# Reshaping a nanobody's interface with BlaI

The target was BlaI, a bacterial transcriptional regulator, and the binder was a nanobody.

Target sequence: MFSPLEAEVMRVIWRKGSATVREVWLALRDDGKRLAYTTVMTVMVRLHEKGLLRRVKEGKGYRYFPTQPHETLLRRFAMAVVDRLVAVFGEPAVSYLAEIVAERRRR

Starting nanobody: QVQLQESGGGLVQAGGSLRLSCAASGNISSIFAMGWYRQAPGKEREFVAGINRDKTSYADSVKGRFTISRDNAKNTVYLQMNSLKPEDTAVYYCAAYDYVRNYEYWGQGTQVTVSS

Numbering runs sequentially along each chain, with no antibody scheme. All structures and binding effects here were computed rather than measured, and may be mistaken.

The nanobody started with F32 of CDR1 against BlaI's P66–P69 stretch. In CDR2, N52 and S57 hydrogen-bonded to the target's G17–S18 loop, and R53 formed a salt bridge with its E71. In CDR3, Y97 lay against BlaI's R54 and T67, Y99 covered its P69 and T72, and E104 paired with its R54. Framework residues Y37 and F47 rested on the target's strands.

Each mutant was built from and compared with the parent, the best design up to that point. All substitutions were in the nanobody.

## 1. F32G/E104L

F32G/E104L was expected to reduce affinity sharply, and no reliable pose emerged. Glycine removed the ring lying on BlaI's P66–P69, while leucine could not keep the salt bridge to its R54. Either loss could have mattered.

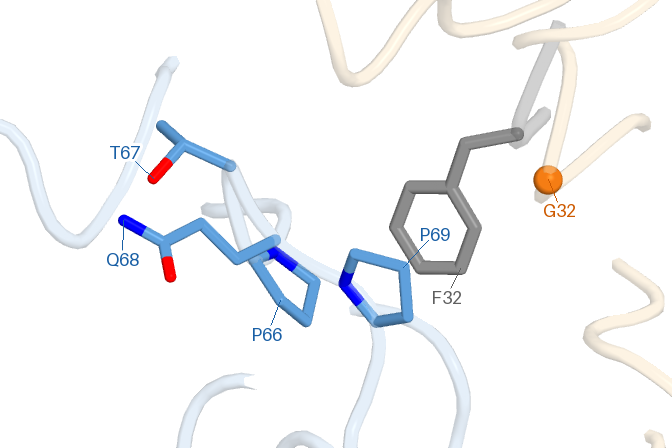
F32G near BlaI's P66–P69, with the old side chain gray, the new one orange and target residues blue. Only one of the repeated predictions is pictured each time, with dashes for its possible hydrogen bonds; the text follows the consensus of the predictions, so the two can differ.

## 2. N52G

On its own, N52G brought a large drop in expected affinity. The asparagine had hydrogen-bonded to the backbone of BlaI's G17, and without it the placement became uncertain. Glycine may have left a gap or made CDR2 too flexible.

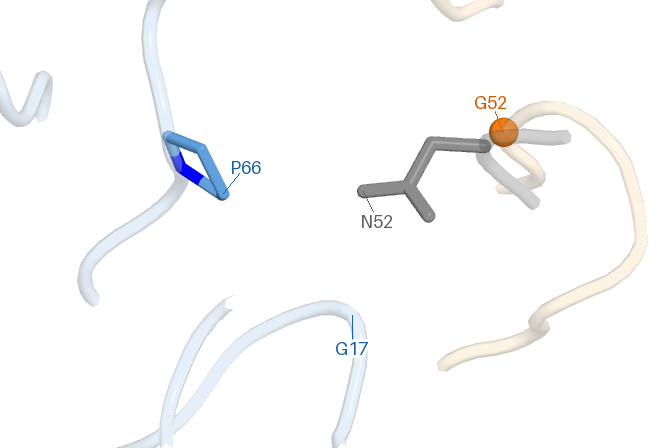
N52G beside BlaI's G17 and P66.

## 3. Y97F/E104V

Y97F/E104V was expected to reduce affinity greatly and gave no dependable pose. Both substitutions removed polar groups near BlaI's R54: the hydroxyl of the ring packed against it, and the carboxylate paired with it. The arginine may have been left in too greasy a setting.

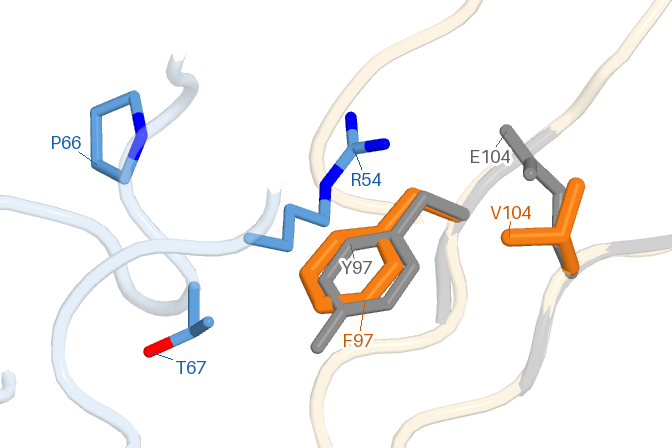
Y97F/E104V overlaid on the parent's pose, with BlaI's R54, P66 and T67.

## 4. Y97W

Y97W was expected to enhance affinity and became the parent. Tryptophan kept the packing against BlaI's R54 and T67 and added a hydrogen bond to the T67 backbone. Indole combines a broad face with an NH donor, which probably suited a site offering both an arginine to lie against and exposed backbone.

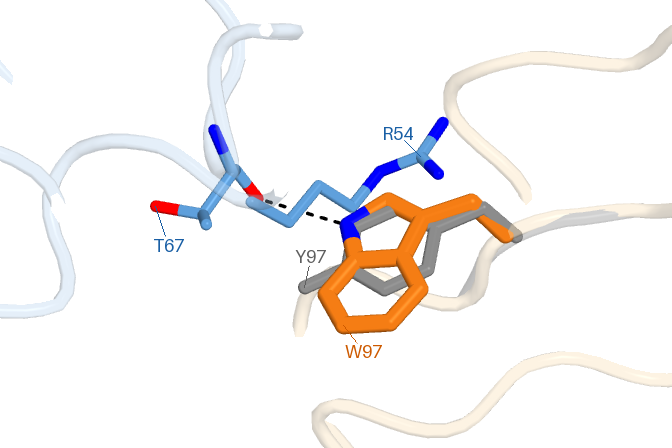
Y97W with BlaI's R54 and T67.

## 5. F32R/T56A

Expected affinity fell steeply with F32R/T56A, and the pose was unresolved. T56 in CDR2 had only grazed BlaI's K16, whereas F32 had covered its P66–P69. Trading a ring for a flexible charge on that proline-rich patch was the likelier cause, though it was not tested alone.

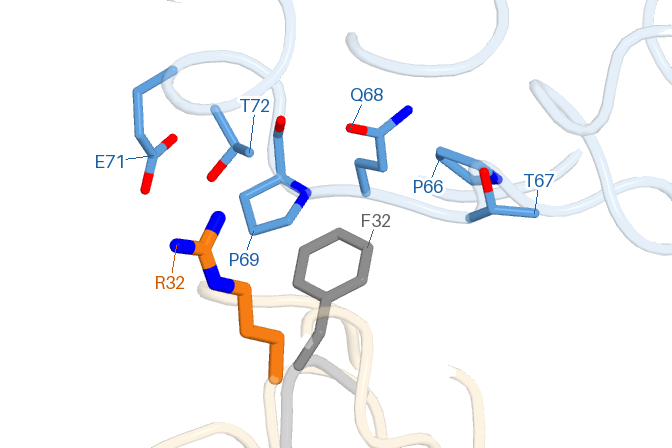
F32R overlaid on the parent's pose, near BlaI's P66–P69, E71 and T72.

## 6. R53K

R53K left expected affinity essentially unchanged, and the parent stayed. Arginine had packed on BlaI's P69 and paired with its E71, while lysine kept the charge but found no lasting contact. Those interactions apparently contributed little.

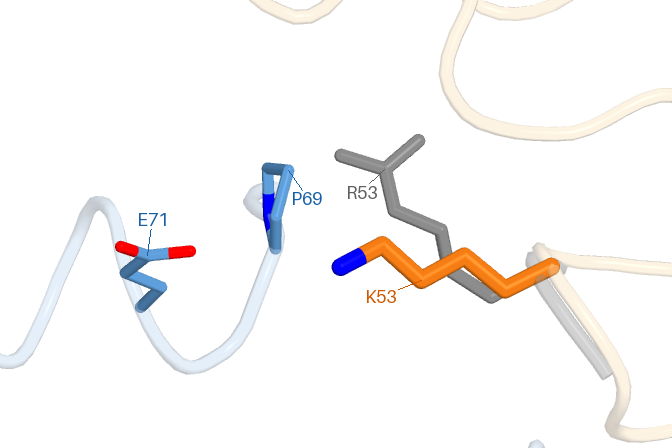
R53K beside BlaI's P69 and E71.

## 7. N52Y/W97Y/E104Q

The triple mutant N52Y/W97Y/E104Q was expected to reduce affinity substantially. Y52 leaned on BlaI's G17 without the old hydrogen bond, Y97 lost the bond to its T67 backbone, and Q104 turned the salt bridge with its R54 into a hydrogen bond. The nanobody's Y58 gained a backbone bond to target R63, but F32 slipped off target P66 and R53 off P69. The reversal at 97 probably explained part of the drop.

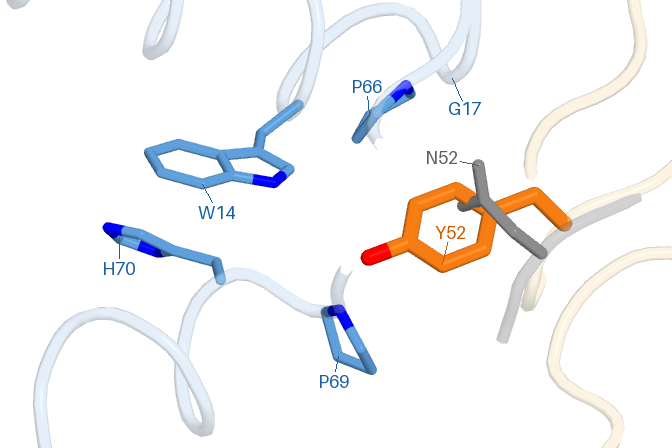
N52Y among BlaI's W14, G17, P66, P69 and H70.

## 8. W97F

A large reduction in affinity was expected for W97F. Phenylalanine still packed on BlaI's R54 and T67 but had no donor for the T67 backbone. Even easing the like-charge proximity of nanobody D60 and target E23 did not compensate. Tyrosine had also lacked that backbone bond, so the smaller, wholly nonpolar ring may have added to the cost.

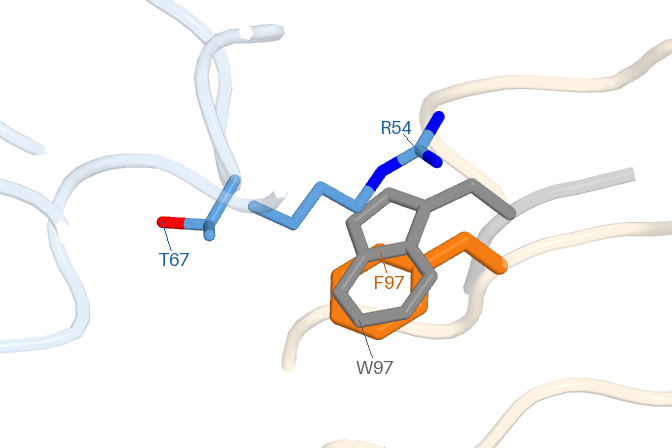
W97F with BlaI's R54 and T67.

## 9. W97D/Y99L/E104T

W97D/Y99L/E104T was expected to reduce affinity severely, with no trustworthy pose. CDR3 lost its indole against BlaI's R54 and T67, its ring on P69 and its salt bridge to R54. Putting a new acid near that arginine did not rescue the combination.

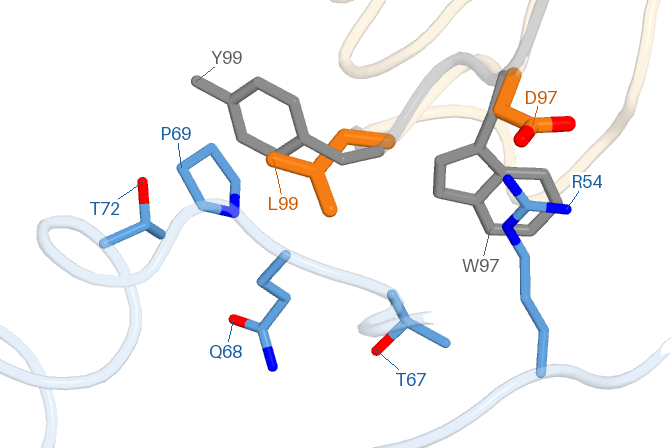
W97D and Y99L overlaid on the parent's pose, with BlaI's R54, T67–P69 and T72.

## 10. N52L

N52L was expected to reduce affinity. Leucine gave up the hydrogen bond to BlaI's G17 and packed on its P66 instead, while the nanobody's F32 lost contact with that proline. A branched hydrophobe may have competed with F32 while leaving the G17 loop unattended.

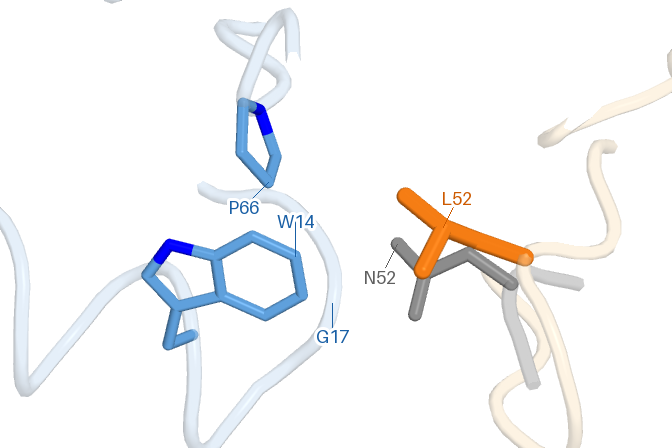
N52L near BlaI's W14, G17 and P66.

## 11. F32L/S57G

With F32L/S57G, expected affinity dropped heavily and no clear pose remained. Leucine was hydrophobic but lacked the flat face that had met BlaI's P66–P69, and glycine had no hydroxyl to offer its S18. The two effects could not be separated.

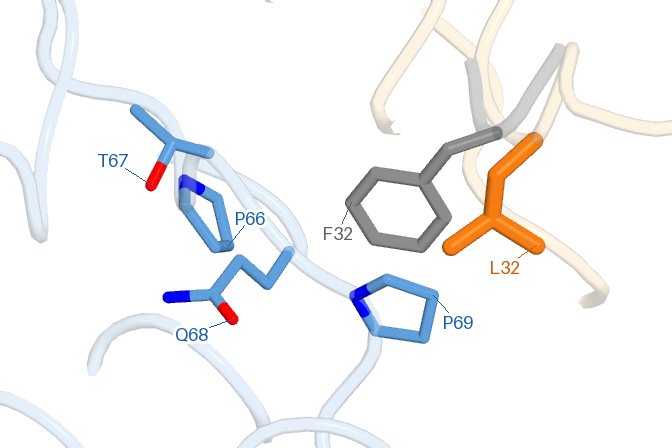
F32L overlaid on the parent's pose, beside BlaI's P66–P69.

## 12. A33F/T56A/S57D

A33F/T56A/S57D was expected to reduce affinity by a wide margin, and could not be placed with confidence. A33 in CDR1 had only brushed BlaI's R54, and T56 its K16, while S57 had hydrogen-bonded to its S18. A bulky ring at 33 or a charge at 57 may have fitted poorly.

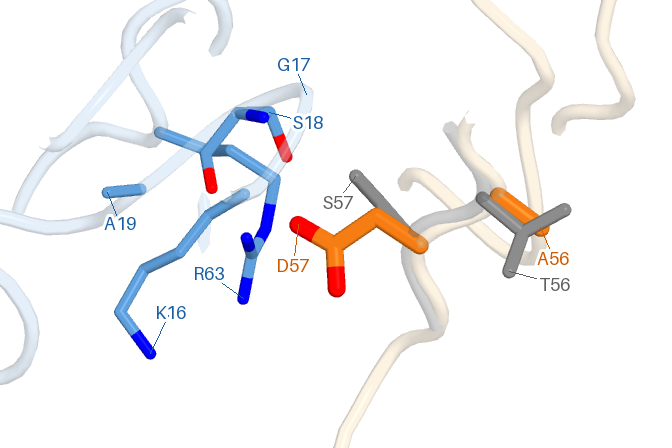
T56A and S57D overlaid on the parent's pose, with BlaI's K16–A19 and R63.

## 13. F32V/Y99F

For F32V/Y99F, the expectation was much lower affinity, with an unsettled pose. Valine shortened the side chain facing BlaI's P66–P69, and phenylalanine removed the hydroxyl from the ring on its P69. The first was the bigger chemical change, though neither was isolated.

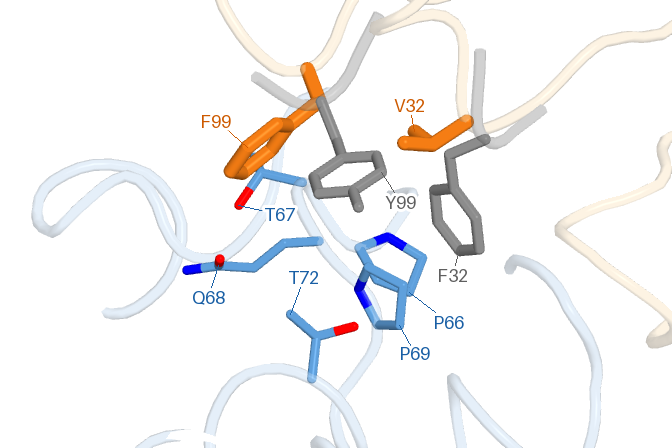
F32V/Y99F near BlaI's P66–P69 and T72.

## 14. A33Q/E104N

A33Q/E104N was expected to enhance affinity and was carried forward. Where alanine had hardly reached the target, glutamine hydrogen-bonded to BlaI's R54 and P66 backbone and packed on its F65. N104 gave up the salt bridge and only skimmed R54, so Q33 may have taken over as that arginine's polar partner.

Elsewhere, the nanobody's F47 gained a backbone bond with target K57 and packing on E58, and its K55 met target K16. Its E44 lost a salt bridge to target K57, and its R53 left P69. The credit belonged to the pair.

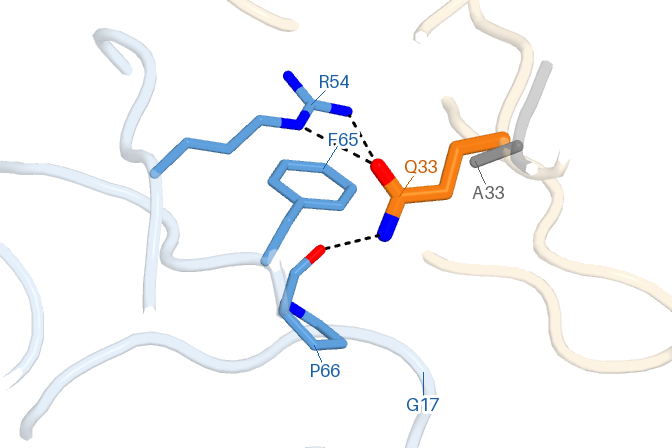
A33Q with BlaI's G17, R54, F65 and P66.

## 15. W97Y/Y99P

Lower affinity was expected from W97Y/Y99P. Y97 kept the packing but again lacked the bond to BlaI's T67 backbone. Proline abandoned the target's P69 and T72, making only glancing contact with T67 and Q68, and the nanobody's F47 came off target E58. The reversal at 97 alone might have accounted for the decline.

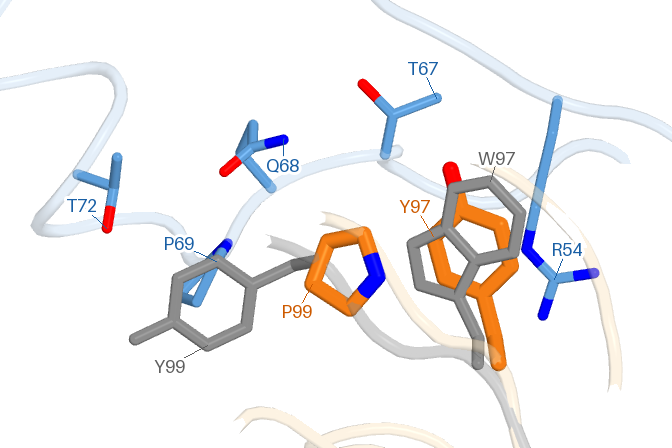
W97Y/Y99P with BlaI's R54, T67–P69 and T72.

## 16. N52Q/T56R/N102H

N52Q/T56R/N102H was expected to enhance affinity and replaced the parent. Q52 packed on BlaI's G17 without asparagine's hydrogen bond, so that bond was apparently dispensable. R56 held no stable contact. In CDR3, H102 packed on target T67, which asparagine had scarcely reached, and the nanobody's R53 returned to target P69. The added packing may have helped, but no substitution could be singled out.

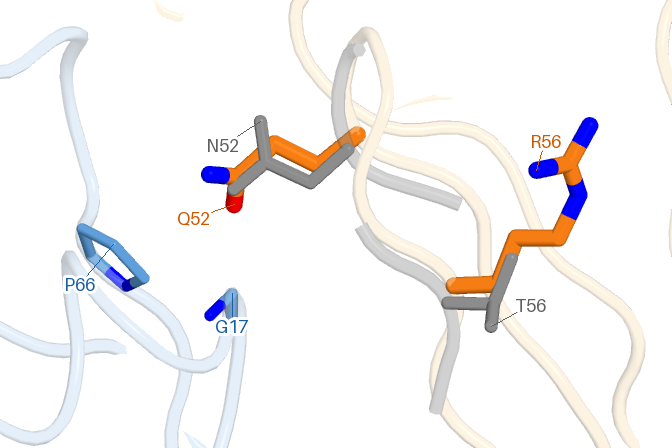
N52Q and T56R near BlaI's G17 and P66.

## The resulting design

Mutant 16 was the best overall, carrying A33Q/N52Q/T56R/Y97W/N102H/E104N. It had a confidently modelled interface and was expected to enhance affinity greatly over the start.

Final nanobody: QVQLQESGGGLVQAGGSLRLSCAASGNISSIFQMGWYRQAPGKEREFVAGIQRDKRSYADSVKGRFTISRDNAKNTVYLQMNSLKPEDTAVYYCAAWDYVRHYNYWGQGTQVTVSS

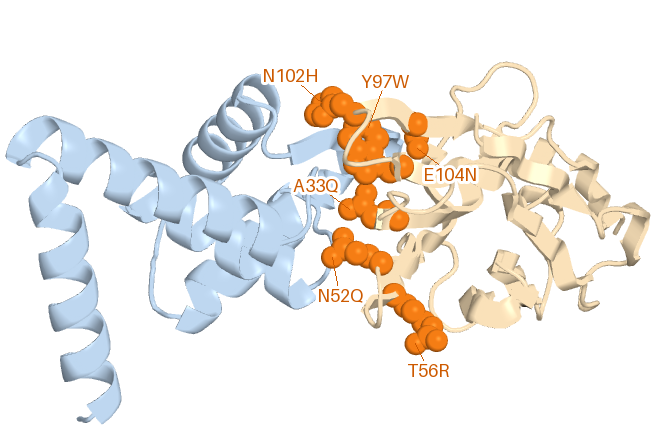
The final complex, with BlaI pale blue, the nanobody pale orange and the changed side chains as orange spheres.

## What BlaI wants from a binder

The predictions favored aromatic packing combined with hydrogen bonds around BlaI's R54 and F65–P69. The clearest preference was tryptophan at nanobody position 97, covering target R54 and bonding to the T67 backbone. Glutamine at 33, introduced with N104, supplied polar contacts to the same patch. Keeping F32 and Y99 against target Q68 and P69 was also favored, although neither was changed alone.

Beside BlaI's G17–S18 loop, the predictions favored an amide side chain at nanobody position 52 and retaining serine at 57. Framework Y37 and F47 packed on the target's strands but were never varied. The salt bridges from nanobody R53 and E104 appeared expendable, the latter when Q33 was present.

The modelled results argued against smaller rings at 97, glycine or leucine at 52, and combinations that removed the ring at 32 or left BlaI's R54 short of polar partners.